The target is a zinc finger CHC2-type domain-containing protein from Eubacteriales.

Target sequence: MEASKVIRKVHMDCPLCDKKHDVEERKRLASITIKGDKVDYEEHFFYCINADEEEREFETGAMANENLLNARNAYRVLHGLLTSEY

Starting nanobody, with each chain numbered sequentially as shown: QVQLVESGGGLVQPGGSLRLSCAASGFTFSRSGMIWVRQAPGKGPEWIAYIHDDFILYRDDSTKGRFTISRDNAKNTLYLQMTSLKPEDTALYYCARAKGLPRPSRYRGPGTQVTVSS

Co-folded model of the target and the binder:
Amino acid sequence: MEASKVIRKVHMDCPLCDKKHDVEERKRLASITIKGDKVDYEEHFFYCINADEEEREFETGAMANENLLNARNAYRVLHGLLTSEY
Amino acid sequence: QVQLVESGGGLVQPGGSLRLSCAASGFTFSRSGMIWVRQAPGKGPEWIAYIHDDFILYRDDSTKGRFTISRDNAKNTLYLQMTSLKPEDTALYYCARAKGLPRPSRYRGPGTQVTVSS
């Protein structure tokens, strides 16, 4: 898992600490297996500095869906690059 | 404080079925992704199914089609329906909040044992 980068801070009701505060929006290069292939994709997530160190990450449903789309797009590119025969 | 309690495990013959439940409290269940993880004796933990809203992901084809993850937000409960159980499915099954795809938080329940044996 590569180090993440902070994109911006978002002032929101945080589901981890139940306080409205500035929550970091971060991105990183992540990996997931799709149909037996390991695929690298850009993952976005929120990071709550108020939570326990290993428990600071969360995603909204919309963000989870965007991450899936990013993974699926990366899979299509990988298949195009590897097979080129679509 | 995050609390997760699994139930529904037991001893079952090959080909059998079980429905696991995970009761959650201490976080906003309806806005959280959830993961089922299993750990067989002497092996590392293995995520098996993920759900967030209507998005569902299974780790691989070996469990896809046999296992179904679902949730009931009104009851703060996560489910895993298992069918066509095999001896290699023998493990401690537990649930966790997802930190991301498919990364479980370390806060988990004590688990429920599933044993598939002739």

All structures and binding outcomes here are computed predictions, not measurements.

## Round 1: position 50

Does the binder attach better with phenylalanine in place of Tyr50? No, it is predicted to attach less well, so the starting design remains the baseline.

Tyr50, in the binder's CDR2 loop, forms a hydrogen bond with target Glu59. Phenylalanine keeps the ring but lacks the hydroxyl needed for that bond. This may be the cost here, although the variant cannot be placed reliably on the target, leaving its contacts unknown.

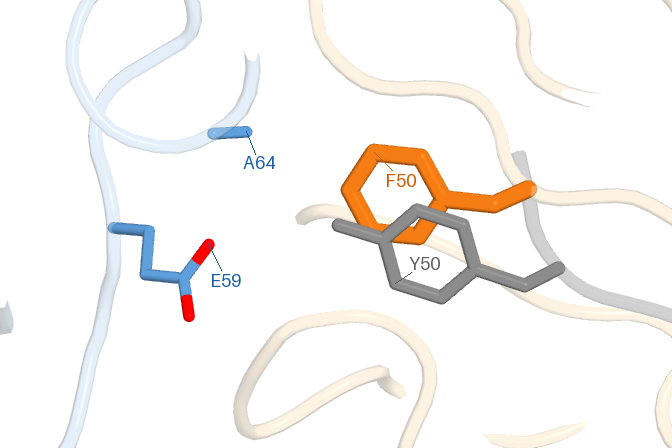
Phenylalanine (orange) in place of Tyr50 (gray), with target Glu59 and Ala64 in blue. Throughout, dashed lines are the polar contacts of just the one model drawn; the discussion ignores those that don't recur across predictions.

## Round 2: positions 53 and 57

How does a variant with asparagine in place of Asp53 and serine in place of Leu57 compare with the baseline? Its predicted affinity falls short, and neither change is kept.

In CDR2, Asp53 only grazes target Gly61, while Leu57 rests against target Ile32. A small, polar serine would plausibly give up that hydrophobic contact. With two changes at once and no dependable model of the complex, however, neither can be singled out.

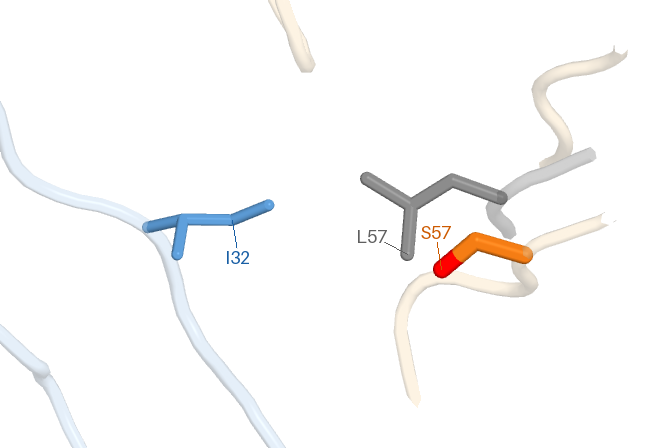
Serine in place of Leu57, with target Ile32.

## Round 3: positions 103 and 106

What happens to binding with isoleucine in place of Arg103 and tyrosine in place of Arg106? Modelled binding weakens, and the baseline stands.

Both CDR3 arginines form salt bridges: Arg103 with target Glu43 and Glu57, and Arg106 with target Glu54. Arg106 also contacts target Glu55. Removing two positive charges beside such an acidic surface probably reduces attraction, but the variant's placement is uncertain and the two effects cannot be separated.

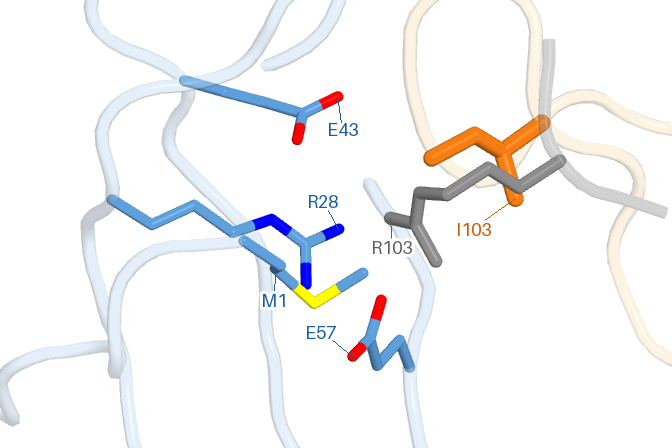
Isoleucine in place of Arg103, with target Arg28, Glu43 and Glu57.

## Round 4: position 32

Does phenylalanine in place of Ser32 help the binder attach? Yes, it is predicted to attach far better, and this becomes the baseline.

Ser32, in CDR1, has no lasting contact with the target. The phenylalanine ring reaches Pro15 and Leu16 in a target loop, and burying these nonpolar surfaces likely explains the gain. Binder Arg31 also settles against Pro15, while binder His52 and Leu101 add hydrogen bonds to target Gly61 and Glu59, respectively.

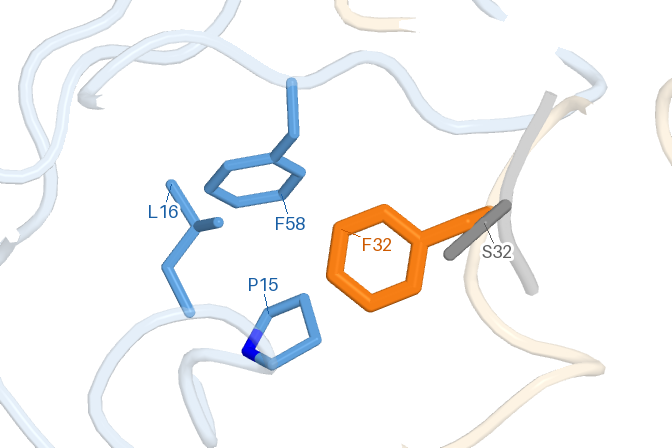
Phenylalanine in place of Ser32, with target Pro15, Leu16 and Phe58.

## Round 5: position 101

How does glutamine in place of Leu101 compare with the baseline? It trails in predicted affinity, so leucine stays.

The backbone of Leu101, in CDR3, hydrogen-bonds to target Glu59. Glutamine bonds instead to the backbone of Ala64 in a target helix. A polar amide must shed water to enter an interface, and the new bond may not repay that cost.

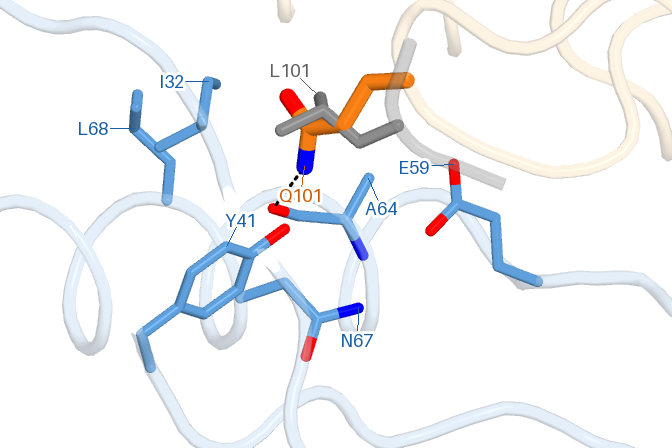
Glutamine in place of Leu101, with target Ile32, Tyr41, Glu59 and Ala64.

## Round 6: position 32

What does asparagine in place of Phe32 do to binding? Computed binding becomes far weaker, and phenylalanine is retained.

Asparagine hydrogen-bonds to the backbone of target Pro15 but gives up the ring's packing against Pro15 and Leu16. Binder Thr28 and Arg31 pick up contacts nearby without making up the difference. With both serine and asparagine well behind phenylalanine, this patch appears to want a large hydrophobic partner.

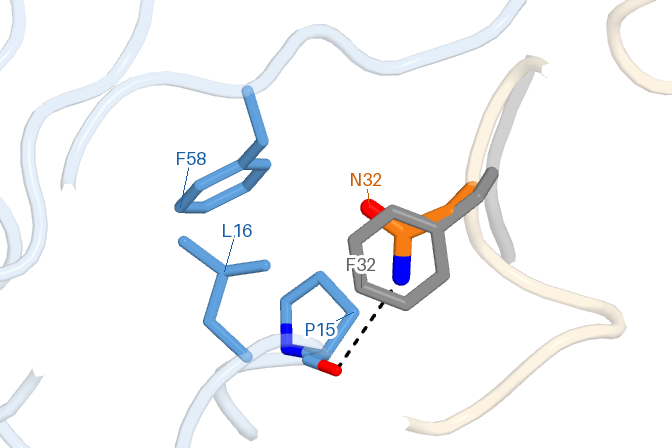
Asparagine in place of Phe32, with target Pro15, Leu16 and Phe58.

## Round 7: position 102

Is attachment better with serine in place of Pro102? Yes, far better in the prediction, and the change joins the baseline.

Pro102 makes no stable target contact, whereas serine lies against target Ile32. Binder Trp47 also reaches Ile32, and the backbone of binder Ile56 bonds to target Arg72, though the two hydrogen bonds gained in round 4 disappear. Because proline restricts the backbone, replacing it may let CDR3 relax and the binder seat itself differently.

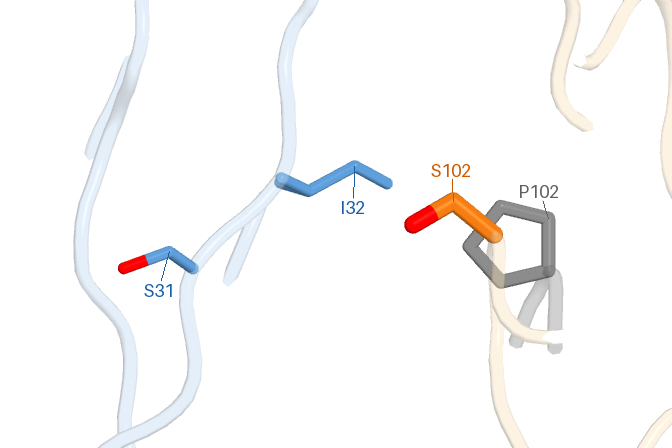
Serine in place of Pro102, with target Ser31 and Ile32.

## Round 8: position 100

How does arginine in place of Gly100 fare against the baseline? It falls far short in predicted affinity and is dropped.

Gly100, in CDR3, hydrogen-bonds through its backbone to target Glu59. Arginine loses that bond and gains a salt bridge to target Glu57, but it also presses against target Glu43 and the like-charged Arg28. Binder Leu101 loses touch with target Ile32, suggesting that the added bulk displaces the loop.

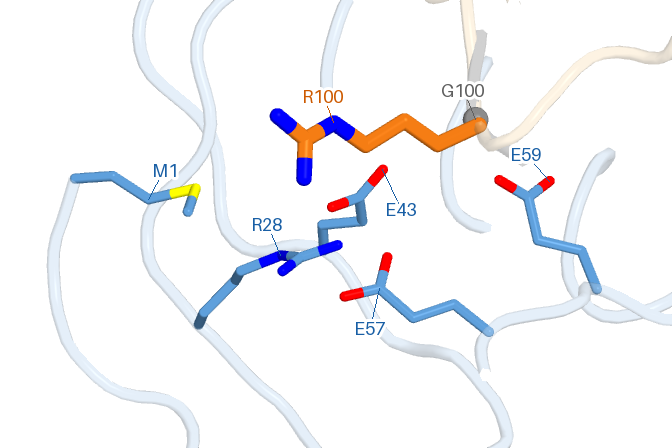
Arginine in place of Gly100, with target Arg28, Glu43, Glu57 and Glu59.

## Round 9: position 101

What effect does phenylalanine in place of Leu101 have? Predicted binding weakens, leaving the baseline as it is.

Both side chains nestle among target Ile32, Tyr41, Asn67 and Leu68, so the local contacts do not explain the result. Elsewhere, CDR2 gains bonds to target Gly61, but binder Tyr50 loses its bond to target Glu59 and binder Trp47 leaves Ile32. Accommodating the larger ring may disturb these neighbours.

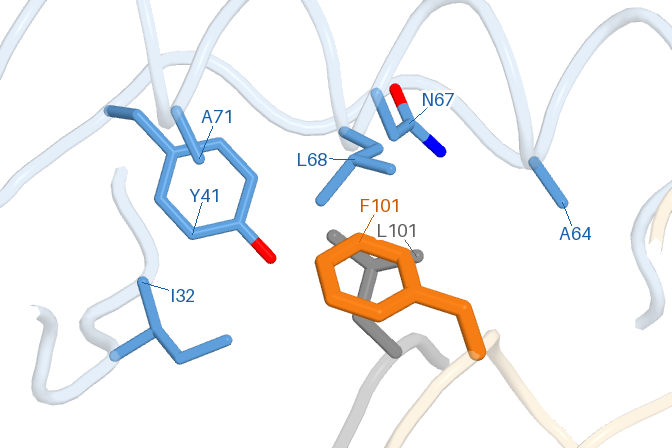
Phenylalanine in place of Leu101, with target Ile32, Tyr41, Asn67 and Leu68.

## Round 10: position 55

Does the binder hold on better with glutamine in place of Phe55? No, it is expected to hold about as before, and phenylalanine stays.

This CDR2 ring lies along Gly61, Asn65 and Leu68 of a target helix. Glutamine contacts only Asn65 but adds a hydrogen bond to it, which may offset the lost packing.

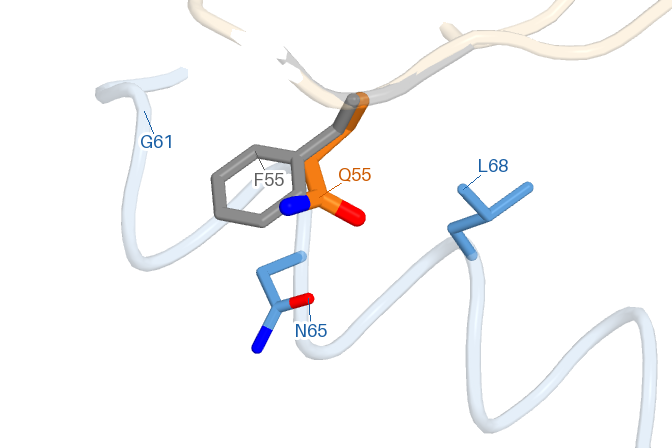
Glutamine in place of Phe55, with target Gly61, Asn65 and Leu68.

## Round 11: position 103

How does lysine in place of Arg103 compare in affinity? It closely matches the baseline in the prediction and is not adopted.

Arginine forms salt bridges with target Glu43 and Glu57 and touches target Met1. Lysine retains the Glu43 bridge, and both sit near the target's positive Arg28. The extra contacts made by arginine seem to add little.

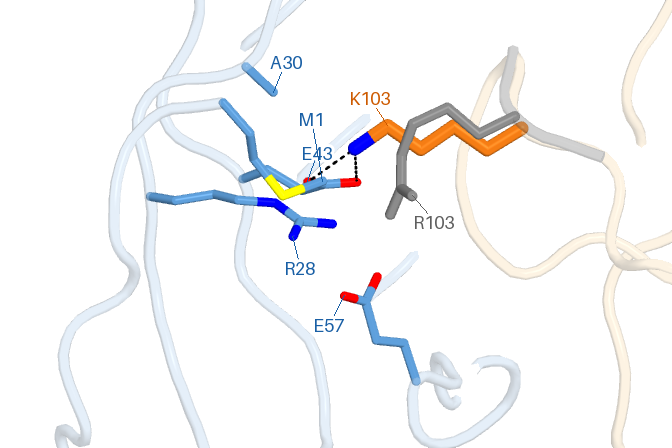
Lysine in place of Arg103, with target Met1, Arg28, Glu43 and Glu57.

## Round 12: position 100

What follows from leucine in place of Gly100? Modelled binding becomes far weaker, so glycine remains.

Leucine wedges against target Glu43, Phe45 and Glu57 through Glu59, giving up glycine's backbone bond to Glu59. Further away, binder Trp47, Ile56 and Arg59 lose contacts. Since a neutral side chain fares badly here just as a charged one does, size is the likelier problem, perhaps along with the loss of glycine's flexibility.

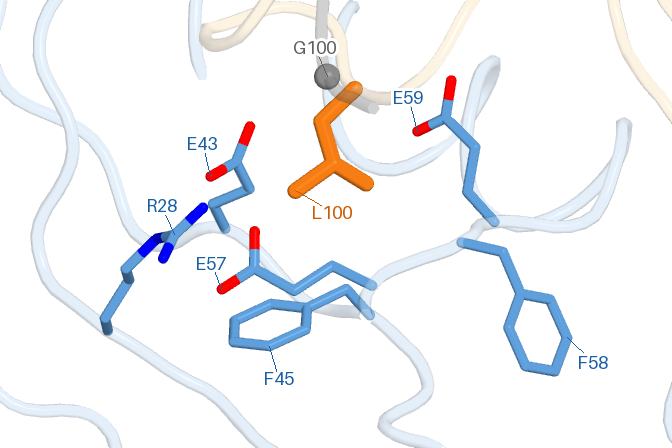
Leucine in place of Gly100, with target Glu43, Phe45, Glu57, Phe58 and Glu59.

## Round 13: position 55

Does leucine in place of Phe55 improve attachment? No, predicted attachment is about the same, and the baseline holds.

Leucine covers much the same stretch of target helix, keeping Asn65 and Leu68 and exchanging Gly61 for Ala64. Aromatic, aliphatic and polar side chains all perform similarly here, which suggests a tolerant position despite its direct contact with the target.

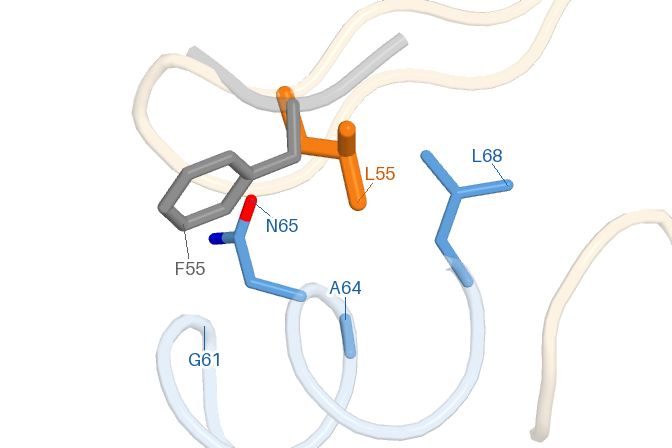
Leucine in place of Phe55, with target Gly61, Ala64, Asn65 and Leu68.

## Round 14: positions 50 and 101

How does histidine in place of Tyr50, together with phenylalanine in place of Leu101, compare with the baseline? The pair outperforms it in predicted affinity, and both changes are carried forward.

Histidine gives up tyrosine's bond to target Glu59 and only brushes target Ala64. Phe101 keeps leucine's partners and adds Ala64. Binder Trp47 shifts from target Ile32 to Leu68, and binder Arg31 gains a salt bridge to target Asp18.

Phe101 alone weakens predicted binding on this same baseline in round 9, so histidine makes the difference when that ring is present, perhaps by leaving it more room. Histidine alone is untested.

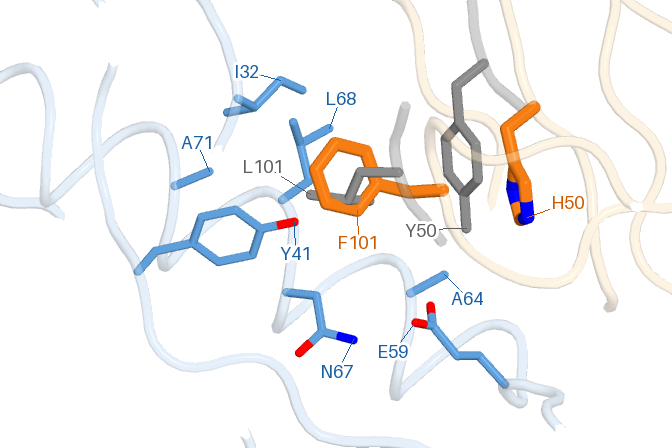
Histidine in place of Tyr50 and phenylalanine in place of Leu101, with target Ile32, Tyr41, Glu59, Ala64 and Leu68.

## Round 15: position 59

What does glutamine in place of Arg59 mean for binding? Computed binding weakens, and arginine is kept.

The backbone of Arg59, in CDR2, hydrogen-bonds to target Arg72, while glutamine has no persistent contact. Binder Arg31 also loses its salt bridges to target Asp13 and Asp18. Glutamine has the same backbone atoms as arginine, so the effect is probably indirect, through a shift in how the binder sits.

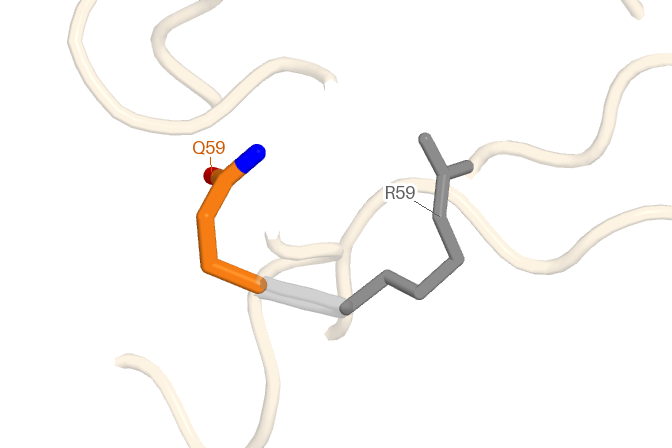
Glutamine in place of Arg59, with the old binder laid onto the new pose and no target residue close enough to draw.

## Round 16: positions 58 and 100

Does the binder attach better with arginine in place of Tyr58 and lysine in place of Gly100? No, it is predicted to attach far less well, and both changes are set aside.

Binder position 58 keeps its backbone bond to target Arg72. Where glycine merely skims target Glu59, lysine pushes against Glu57 through Glu59 and forms salt bridges with target Glu43 and Glu57, close to target Arg28. Binder Arg103 loses its own bridge to Glu43. Rounds 8 and 12 make lysine the likelier cause, though this pair does not isolate it.

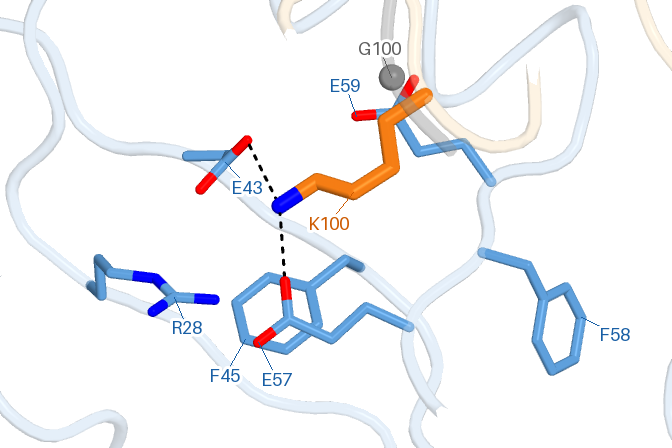
Lysine in place of Gly100, with target Arg28, Glu43, Glu57, Phe58 and Glu59.

## Round 17: position 103

How does tyrosine in place of Arg103 stand against the baseline? Its predicted affinity is a close match, and arginine stays.

Tyrosine gives up the salt bridges to target Glu43 and Glu57 and hydrogen-bonds to target Arg28 and Glu43. These bonds, along with relief from the repulsion by Arg28, may balance the lost attraction.

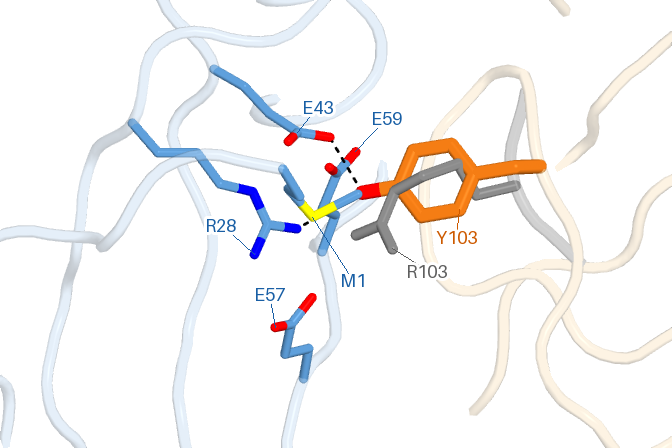
Tyrosine in place of Arg103, with target Arg28, Glu43 and Glu57.

## What this target wants

The best design is the one from round 14, predicted to bind far better than the start, with a confidently modelled interface. It differs from the start by Phe32, His50, Phe101 and Ser102.

Final sequence: QVQLVESGGGLVQPGGSLRLSCAASGFTFSRFGMIWVRQAPGKGPEWIAHIHDDFILYRDDSTKGRFTISRDNAKNTLYLQMTSLKPEDTALYYCARAKGFSRPSRYRGPGTQVTVSS

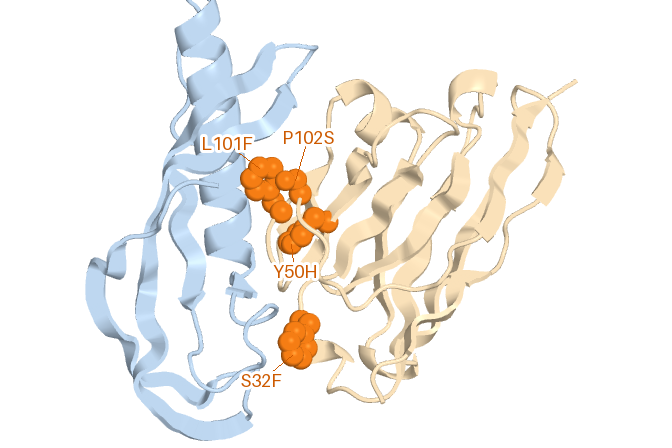
The final complex, with the target in pale blue, the binder in pale orange and the side chains that differ from the start as orange spheres.

The predictions favor a large hydrophobic side chain at binder position 32 to cover target Pro15 and Leu16. In CDR3 they favor glycine at 100, serine over proline at 102, and a hydrophobic residue at 101 facing target Ile32, Tyr41 and Leu68. Positions 50 and 101 are best chosen together: leucine does better than phenylalanine alongside Tyr50, but His50 with Phe101 beats both.

Around this core, the best model pairs binder Arg31 with target Asp13 and Asp18, and binder Arg106 with target Asp52. CDR2 follows the target helix, with backbone bonds from binder Tyr58 and Arg59 to target Arg72. Binder position 55 accepts phenylalanine, leucine or glutamine, and 103 accepts arginine, lysine or tyrosine, each able to bond with target Glu43.

The predictions argue against small polar residues at binder position 32, glutamine at 59 or 101, and the paired replacements tried at 53 and 57 or at 103 and 106. Most consistently, they disfavor a bulky side chain at 100, however many new contacts it appears to offer.